Target, a bacterial iron-binding ferritin-like antioxidant protein: MHMDTGISTEDRAKIVDSLSTVLGDAFMLYLKTHNFHWNVTGPMFSTLHVMFEEQYTEQWNALDEIAERIRALGHFAPATSKRYVELSSIKEEPEVLSAKEMIRQLVEGNEILVRTMRQGVKVADDLDDFPTADMLTTRMEVHEKNAWMLRSFLEQGAGASQGDASSD

Starting binder: SEELERLARAFNEYVELSEEYLEQGDREEAVEYAKKARFAFIDYLEEPGAGGVEEMLERLKALFARLEAAR

A model of the two together, with the target as the first chain:
């Protein structure tokens, strides 16, 4: 069926390429957050166990929204673990980590996803795909808030490391 | 912070300009200012201490919905 929503076939493909990268990062962040919910230990267990669950649940629900936007643009969504690993910049974590390192990796993952989504917003806005840009803008707000909440644990109880701020 | 205040003002100004151009029938210019408002909001999100973000996001969504309806 021919789509006539005011965005060309070529332009829709460009948007879908961007959304596919977003979906890959989003899935890998979700999986890592779920992993850490299962495996966290230490004096902050009760709080982190609940917070990680709240975050991965929200992230999991958002995967559907991203994938269905790809479908609405006329493409099949990437839907295999191999494809997500290939698309994503967020690396899997095979080891069981300290709570502090789990938090650090989740901050990093949320920030990677925010950057990927920012690129997607630019592509969508440049091509006048405002529904996609709106969705990604909303997702960015969620992931910025998640990163802020996670960072607060690094400042409070994950140690007096001078900030990991290898913020070079 | 000064940057947070600057970005909030820029966001508000861009939304108002977008609405003014839309009322004048200049949808193309209204869209350009709405895009500027979106990126001001995105930059605002990254500033420490950002508050009121839910209200800004709702204004932005409403603005783009109006622009879509005017297409």
């Amino acid at each position: 069926m021919h789509m006539d929503t005011g965005i060309s076939t070529e332009d829709r493909a460009k948007i879908v390429d961007s959304l596919s990268t977003v979906l890959g990062d989003a899935f890998m962040l979700y999986l890592k957050t779920h992993n850490f919910h299962w495996n966290v230990t230490g004096p902050m267990f009760s709080t982190l166990h609940v917070m990680f669950e709240e975050q991965y649940t929200e992230q999991w629900n958002a995967l559907d929204e991203i994938a269905e936007r790809i479908r609405a643009l006329g493409h099949f969504a990437p839907a295999t673990s191999k494809r997500y690993v290939e698309l994503s910049s967020i690396k899997e974590e095979p080891e069981v980590l300290s709570a502090k390192e789990m938090i650090r990796q989740l901050v990093e993952g949320n920030e990677i996803l925010v950057r990927t989504m920012r690129q997607g917003v630019k592509v969508a806005d440049d091509l006048d795909d405002f529904p996609t840009a709106d969705m990604l803008t909303t997702r960015m707000e969620v992931h910025e808030k998640n990163a802020w909440m996670l960072r607060s644990f690094l400042e409070q109880g994950a140690g007096a490391s001078q900030g990991d701020a290898s913020s070079d | 912070s000064e940057e947070l205040e600057r970005l909030a003002r820029a966001f508000n100004e861009y939304v108002e300009l977008s609405e003014e151009y839309l009322e004048q029938g200049d949808r193309e210019e209204a869209v350009e200012y709405a895009k500027k408002a979106r990126f001001a909001f995105i930059d605002y999100l990254e500033e420490p201490g950002a508050g009121g973000v839910e209200e800004m996001l709702e204004r932005l969504k409403a603005l783009f919905a109006r622009l879509e309806a005017a297409r």

The site was a mostly helical face of the target, where the nonpolar V114, V121, F130 and M140 lay among charged residues such as R118, D125, D128, D134, E141 and E144. The binder met it with its second and third helices. Every structure and binding outcome here was computed, and none was measured.

Each trial made swaps in the template, meaning the best design up to that point, and was judged against it. Residues numbered 71 or below are the binder's, and those from 114 upward are the target's.

Trial 1, D43Y+E46V, was predicted to destabilize the complex severely. Both carboxylates, on the binder's second helix, had formed salt bridges with the target's R118, although E46 also sat near the like-charged E144. The variant had no reliable docked position. Neither tyrosine nor valine is charged, so leaving R118 without an acidic partner was a plausible cause.

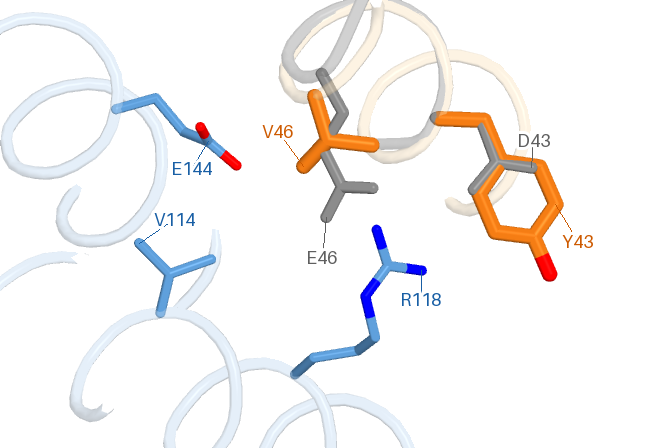
D43Y+E46V on the template's pose near V114, R118 and E144, with old side chains gray, new ones orange and target residues blue. Each close-up shows one of several predicted models, with close polar atoms joined by dashes; the text goes by what most predictions agree on, which may be fewer bonds.

In trial 2, R38W+F39D, predicted affinity fell sharply. R38, also on the second helix, had bridged the target's D125 and D134, while F39 lay against V121 and K122. No trustworthy pose emerged. Tryptophan cannot pair with acids as arginine does, and aspartate is a poor cover for a valine, so either swap could have been responsible.

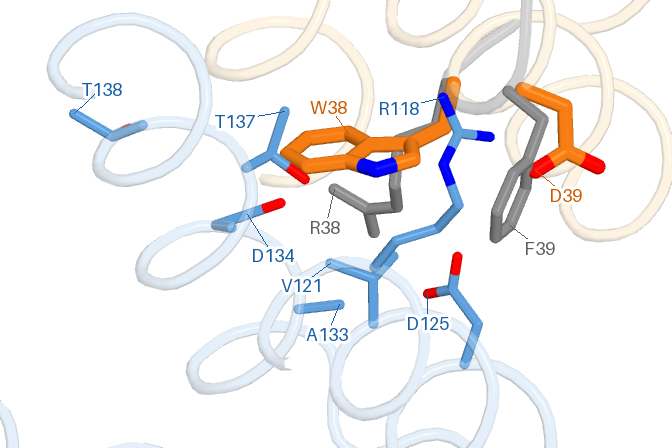
R38W+F39D on the template's pose, with V121, D125 and D134.

With F64M+R71M in trial 3, predicted binding was weaker. On the third helix, M64 kept the phenylalanine's contact with the target's F130 and added D134. At the binder's tail, M71 rested on F130, where arginine had only grazed it and D128. Packing increased elsewhere too, so the contacts did not explain the decline.

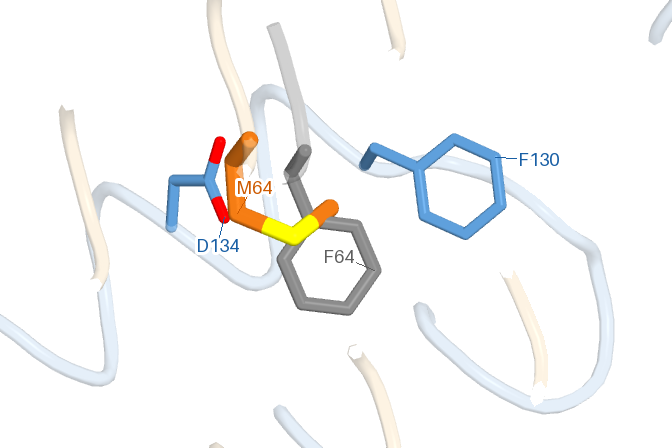
F64M beside the target's F130 and D134.

Trial 4 tested E46N+R71M, which was predicted to be strongly deleterious. Neutral N46 only brushed R118, and M71 found no lasting contact. The binder shifted, losing the D43 salt bridge to R118 and the packing of I42 on V121 and V53 on E141. The damage thus reached well beyond the swapped positions.

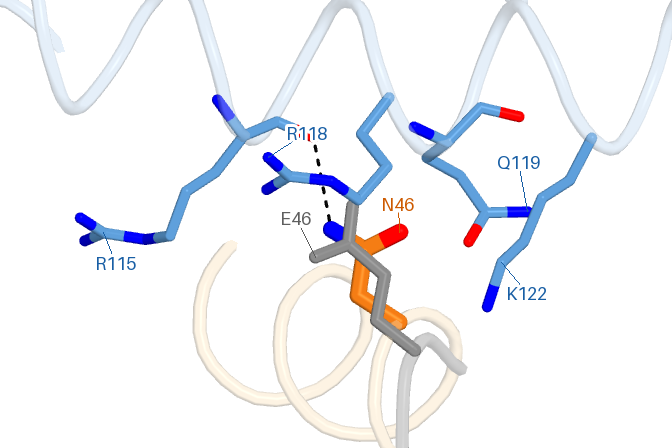
E46N near R115, R118 and K122, with the old binder laid onto the new pose.

F41T+L57Y, in trial 5, made predicted binding far weaker. F41 on the second helix and L57 on the third had covered the target's T137 and T138, respectively. The variant could not be placed with confidence. A small polar threonine may have left a gap, or the larger tyrosine may have crowded its surroundings.

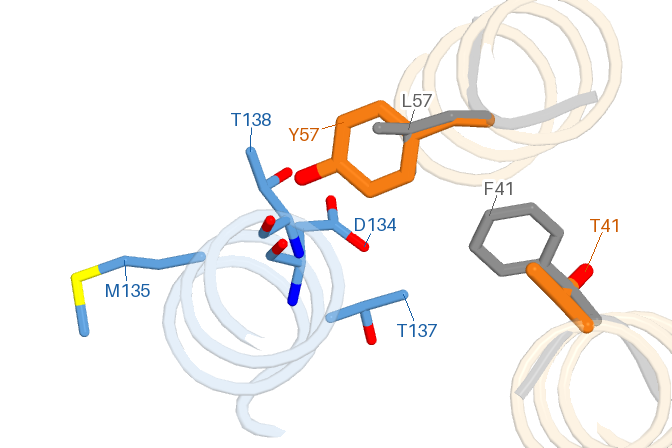
F41T+L57Y on the template's pose, with D134, T137 and T138.

Predicted affinity dropped steeply in trial 6, E46Y+F64V. Y46 gave up the salt bridge to R118 and leaned on V114, while the short V64 left F130 and scarcely reached D134. New packing by R38, L45 and L57 evidently did not compensate. A rigid ring may have fitted position 46 poorly, but the second swap left that uncertain.

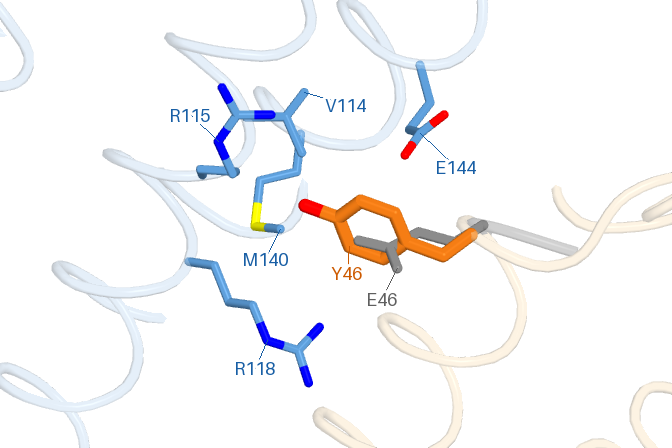
E46Y among the target's V114, R118 and E144.

Trial 7 combined K35Y+R38M and was predicted to destabilize the complex greatly. K35, on the second helix, had formed a salt bridge with D128 and a hydrogen bond to the backbone of D125. No dependable pose remained. Methionine resembles arginine's greasy stem but lacks its charged tip, so the pair stripped the positive charges facing D125, D128 and D134.

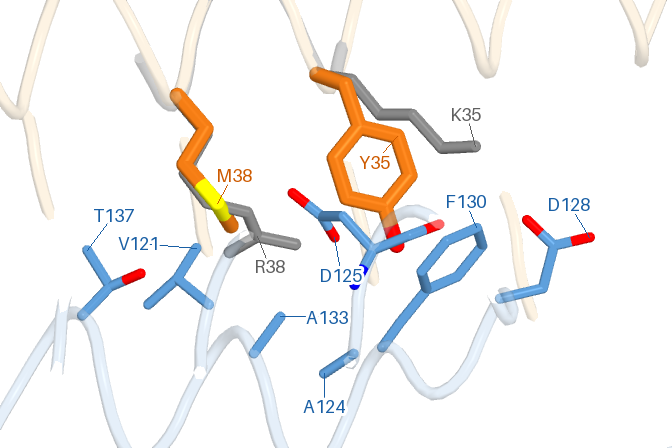
K35Y+R38M on the template's pose, with D125, D128 and F130.

For R38H+I42V in trial 8, predicted binding was again much weaker. I42, on the second helix, had nestled against the target's V121 and M140, and valine offered one carbon less. Histidine, shorter than arginine and mostly neutral, was unlikely to span D125 and D134. The docking was too uncertain to show new contacts.

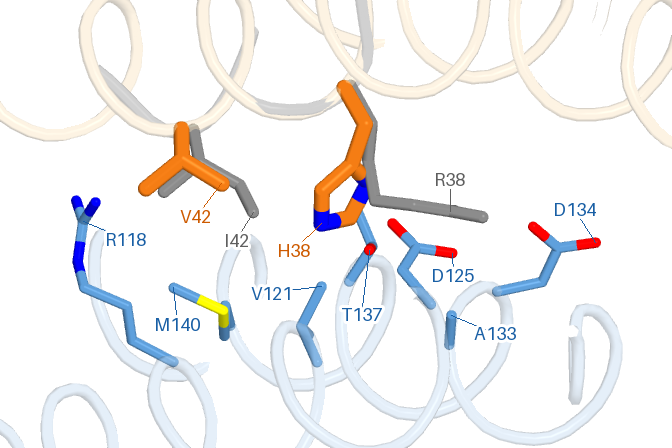
R38H+I42V on the template's pose, with V121, D125, D134 and M140.

Trial 9, R27F+F64V, lowered predicted affinity. R27, early in the second helix, had skimmed F130, and phenylalanine made no consistent contact there. V64 still touched F130, but K35 lost that contact and R38 lost its salt bridge to D134. These indirect losses may have mattered more than the local ones.

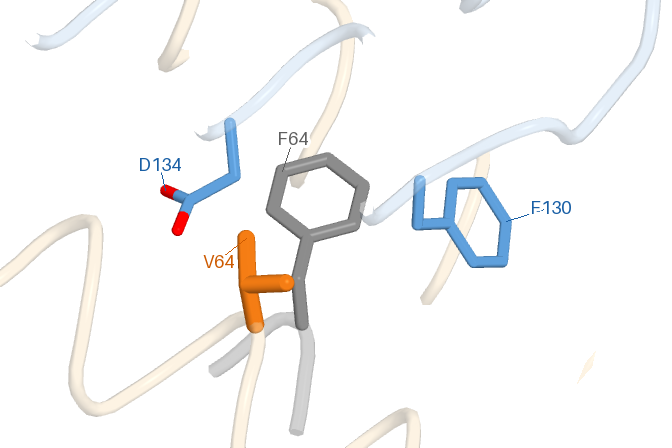
F64V next to the target's F130 and D134.

In trial 10, L45I+V53R, predicted affinity rose. On the second helix, L45 had touched E141, whereas I45 also reached M140 and E144. On the third, R53 kept the valine's contact with E141 while bringing positive charge to an acidic patch, and F41 gained contact with E141 too. Broader packing and better charge matching could both have helped. This design became the template.

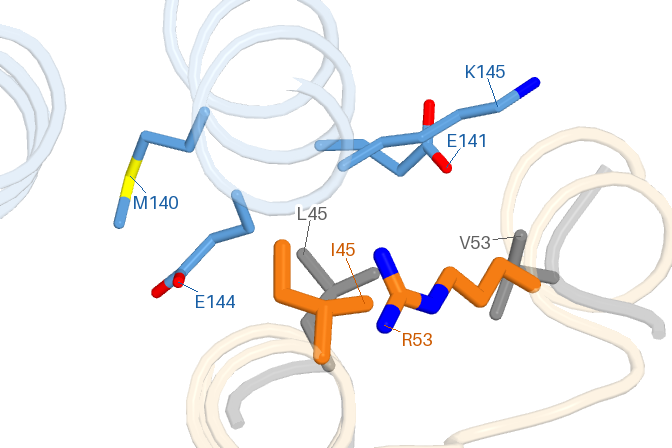
L45I+V53R facing M140, E141, E144 and K145.

R27W+E46M, in trial 11, was predicted to stabilize the complex. The large W27 ring settled on F130, while K35 lost its contact there. M46 traded a salt bridge for packing against V114, R118 and E144, which may suit a flexible, uncharged chain lying between opposite charges. D43 still paired with R118, and R71 gained a hydrogen bond to the backbone of D128. Both swaps were carried forward.

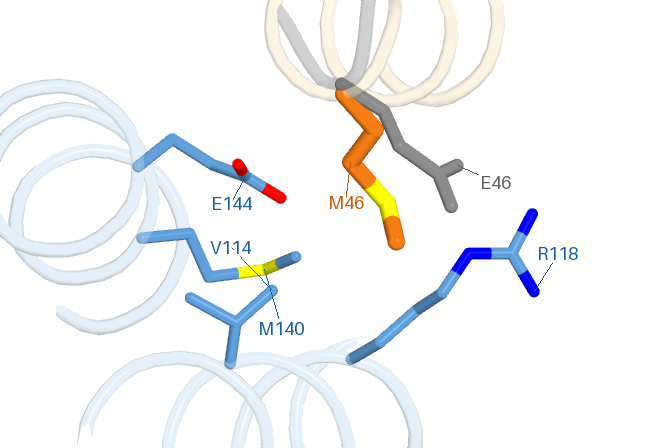
E46M amid the target's V114, R118, M140 and E144.

Trial 12 introduced M46A+F64V, which was predicted to be roughly neutral. Alanine lost the methionine's packing and only grazed E144. V64 touched F130 and D134, and R38 gained a hydrogen bond to T137. Either the M46 contacts were dispensable or gains elsewhere offset their loss. The template was unchanged.

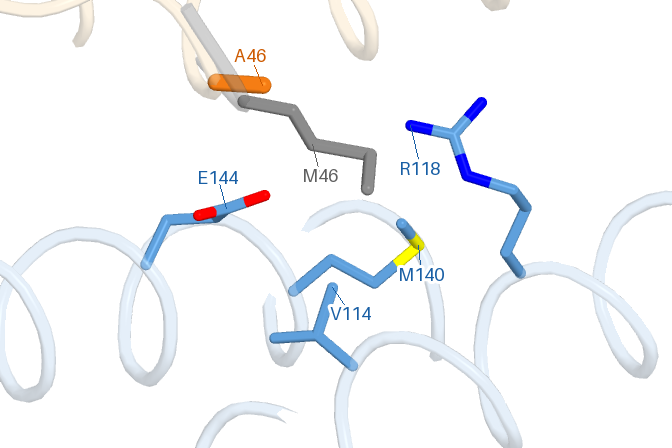
M46A near the target's V114, R118 and E144.

With R38P+F41Y in trial 13, predicted binding was far weaker. Proline removed the charge that served D125 and D134, and it also tends to disrupt helices. Tyrosine added a hydroxyl to the ring that had covered T137 and E141. No credible pose was found, and proline seemed the likelier cause.

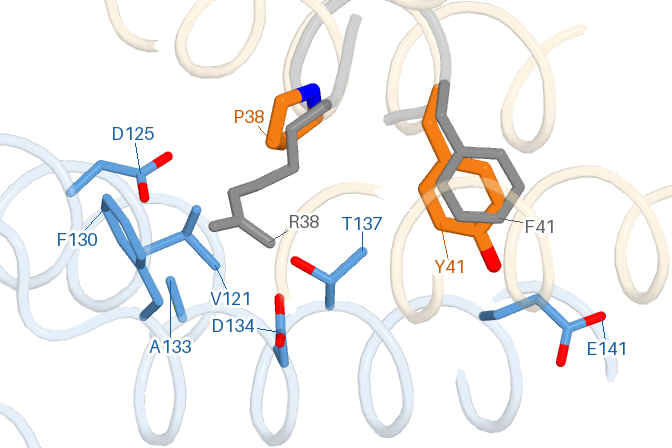
R38P+F41Y on the template's pose, with D125, D134, T137 and E141.

Trial 14, I42Q+R53K, was predicted to be highly deleterious. I42 had packed against R118, V121 and M140, and R53 had a salt bridge to E141. The variant's placement was unreliable. Lysine preserved the charge, so suspicion fell mainly on the polar glutamine facing a hydrophobic patch.

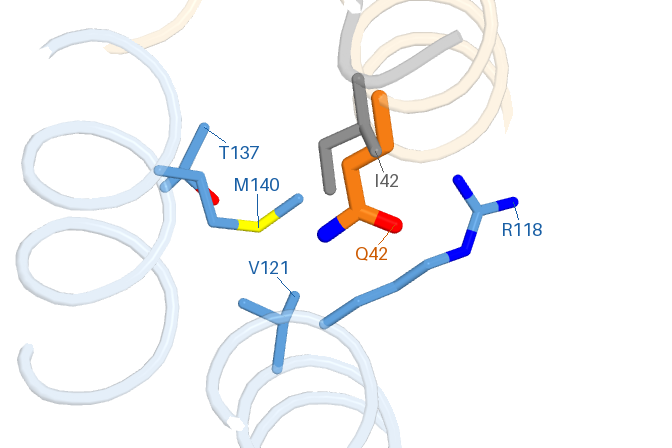
I42Q with the target's R118, V121 and M140.

Predicted affinity fell with I42V+L67Y in trial 15. The smaller V42 kept R118 and M140 but lost V121. On the third helix, Y67 pressed on F130, which leucine had only skimmed. K35 regained F130, but W27 lost it and R71 lost its hydrogen bond, perhaps through crowding. A pose survived I42V here, suggesting that R38H had done much of the harm in trial 8, albeit on another template.

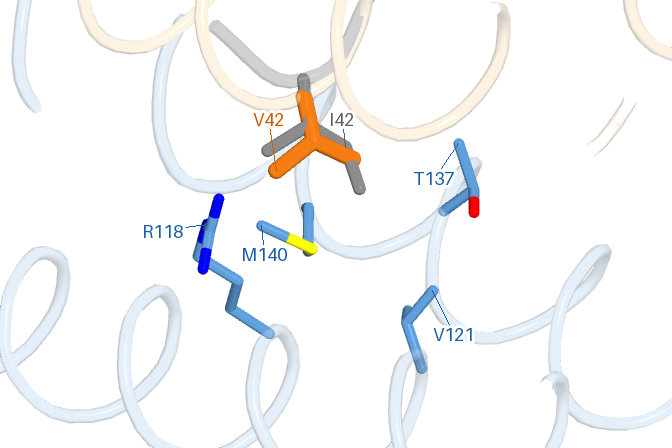
I42V beside the target's R118, V121 and M140.

K35V+E68M, in trial 16, left predicted binding about the same. V35 still touched D125 but gave up the lysine's hydrogen bond and salt bridge, and R71 lost its bond to D128. On the third helix, M68 covered F130 and P131, where glutamate had barely met F130, and R38 bonded to T137. Gains may have balanced losses, and neither swap was kept.

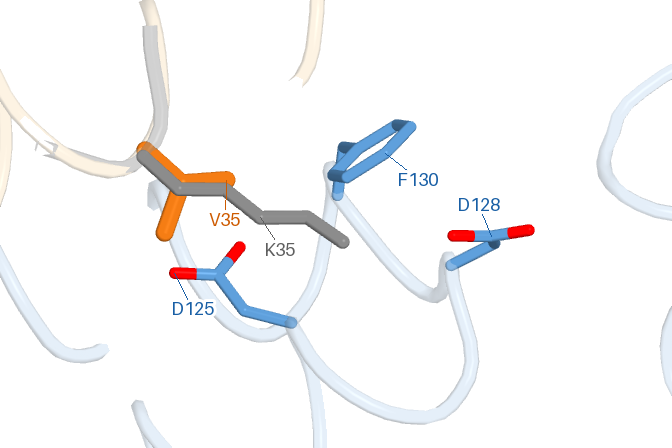
K35V near the target's D125, D128 and F130.

In trial 17, V31A+F64S, predicted binding was stronger. Both residues had packed on F130. Now A31, on the second helix, hardly reached it, and the S64 hydroxyl hydrogen-bonded to D134. W27 extended to D128, K35 returned to F130, and R38 moved its packing from D125 to V121. The new bond, or extra room for neighbors to settle, may have accounted for the gain. This became the template.

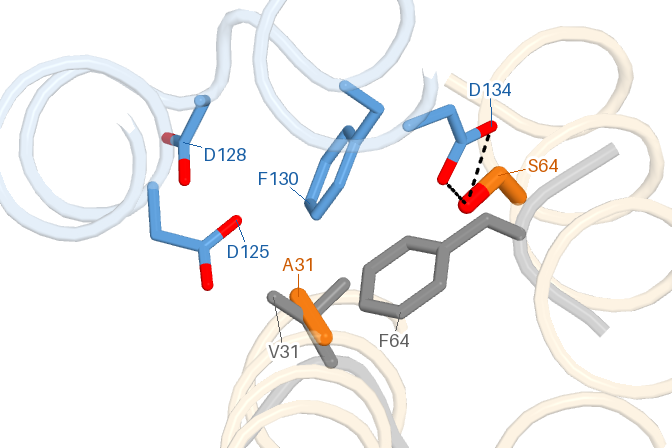
V31A+F64S with the target's D128, F130 and D134.

Trial 18, R38F+S64G, was predicted to destabilize the complex badly. R38 had held salt bridges to D125 and D134, plus hydrogen bonds to T137 and the backbone of A133. Phenylalanine could supply none of these, and glycine removed the hydroxyl bonded to D134. No convincing pose resulted.

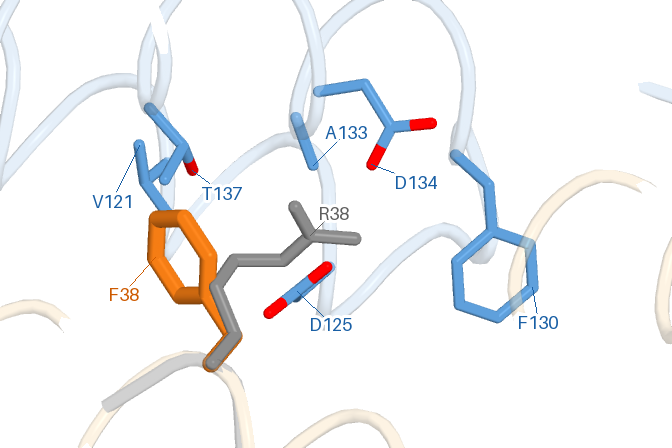
R38F on the template's pose, with D125, A133, D134 and T137.

With F39L+L67F in trial 19, predicted affinity fell a long way. F39 had spread across R118, V121 and K122, but leucine made no stable contact. F67 lay on F130 as leucine had in this template, while W27 lost both D128 and F130. As in trial 15, a ring at position 67 coincided with W27 coming away, hinting at competition for space.

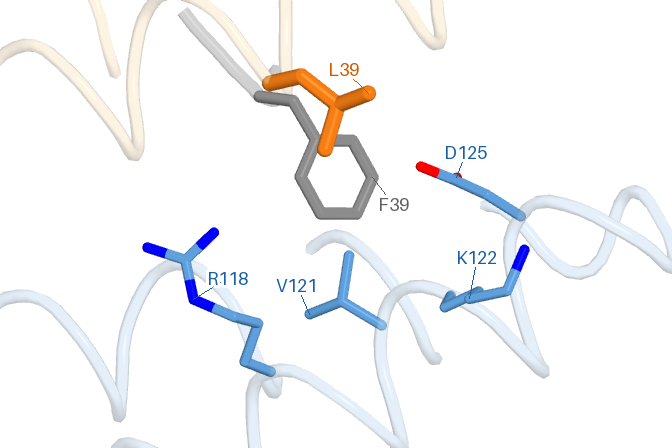
F39L facing the target's R118, V121 and K122.

The best design came from trial 17 and carried R27W+V31A+L45I+E46M+V53R+F64S. Its interface was modelled with confidence, and its predicted binding was far stronger than that of the starting binder.

Final binder: SEELERLARAFNEYVELSEEYLEQGDWEEAAEYAKKARFAFIDYIMEPGAGGREEMLERLKALSARLEAAR

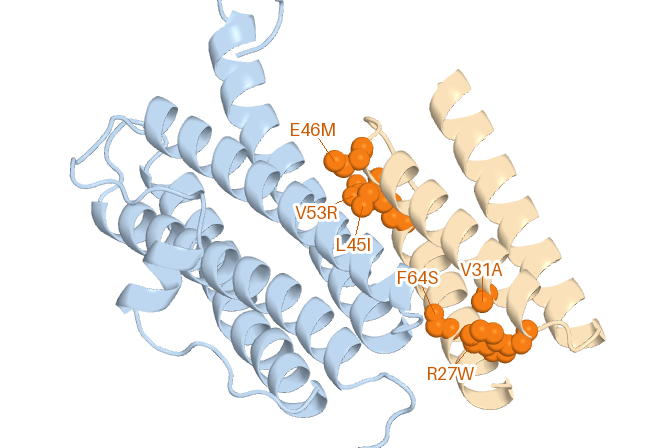
The final complex, with the target pale blue, the binder pale orange and side chains that differ from the start as orange spheres.

Because swaps came in pairs, the lessons about single positions remained inferences. The predictions favored arginine at binder position 38 most consistently, reaching the target's D125, D134 and T137, and every variant without it lost a reliable pose. They also favored a hydrophobic center, with F39 and I42 over V121, I42 and I45 against M140, and F41 and L57 on T137 and T138. Around it, the preferred design matched charges, setting D43 against R118, R53 against E141 and K35 against D128, although K35 could be traded away alongside E68M. Position 46 accommodated methionine or alanine. Near F130, the favored arrangement was a large ring at 27, small residues at 31 and 64, and a hydroxyl at 64 for D134.

The predictions argued against replacing R38, putting smaller or polar residues at 39, 41 or 42, removing both acids facing R118, and adding a ring at 67 when W27 already lay on F130.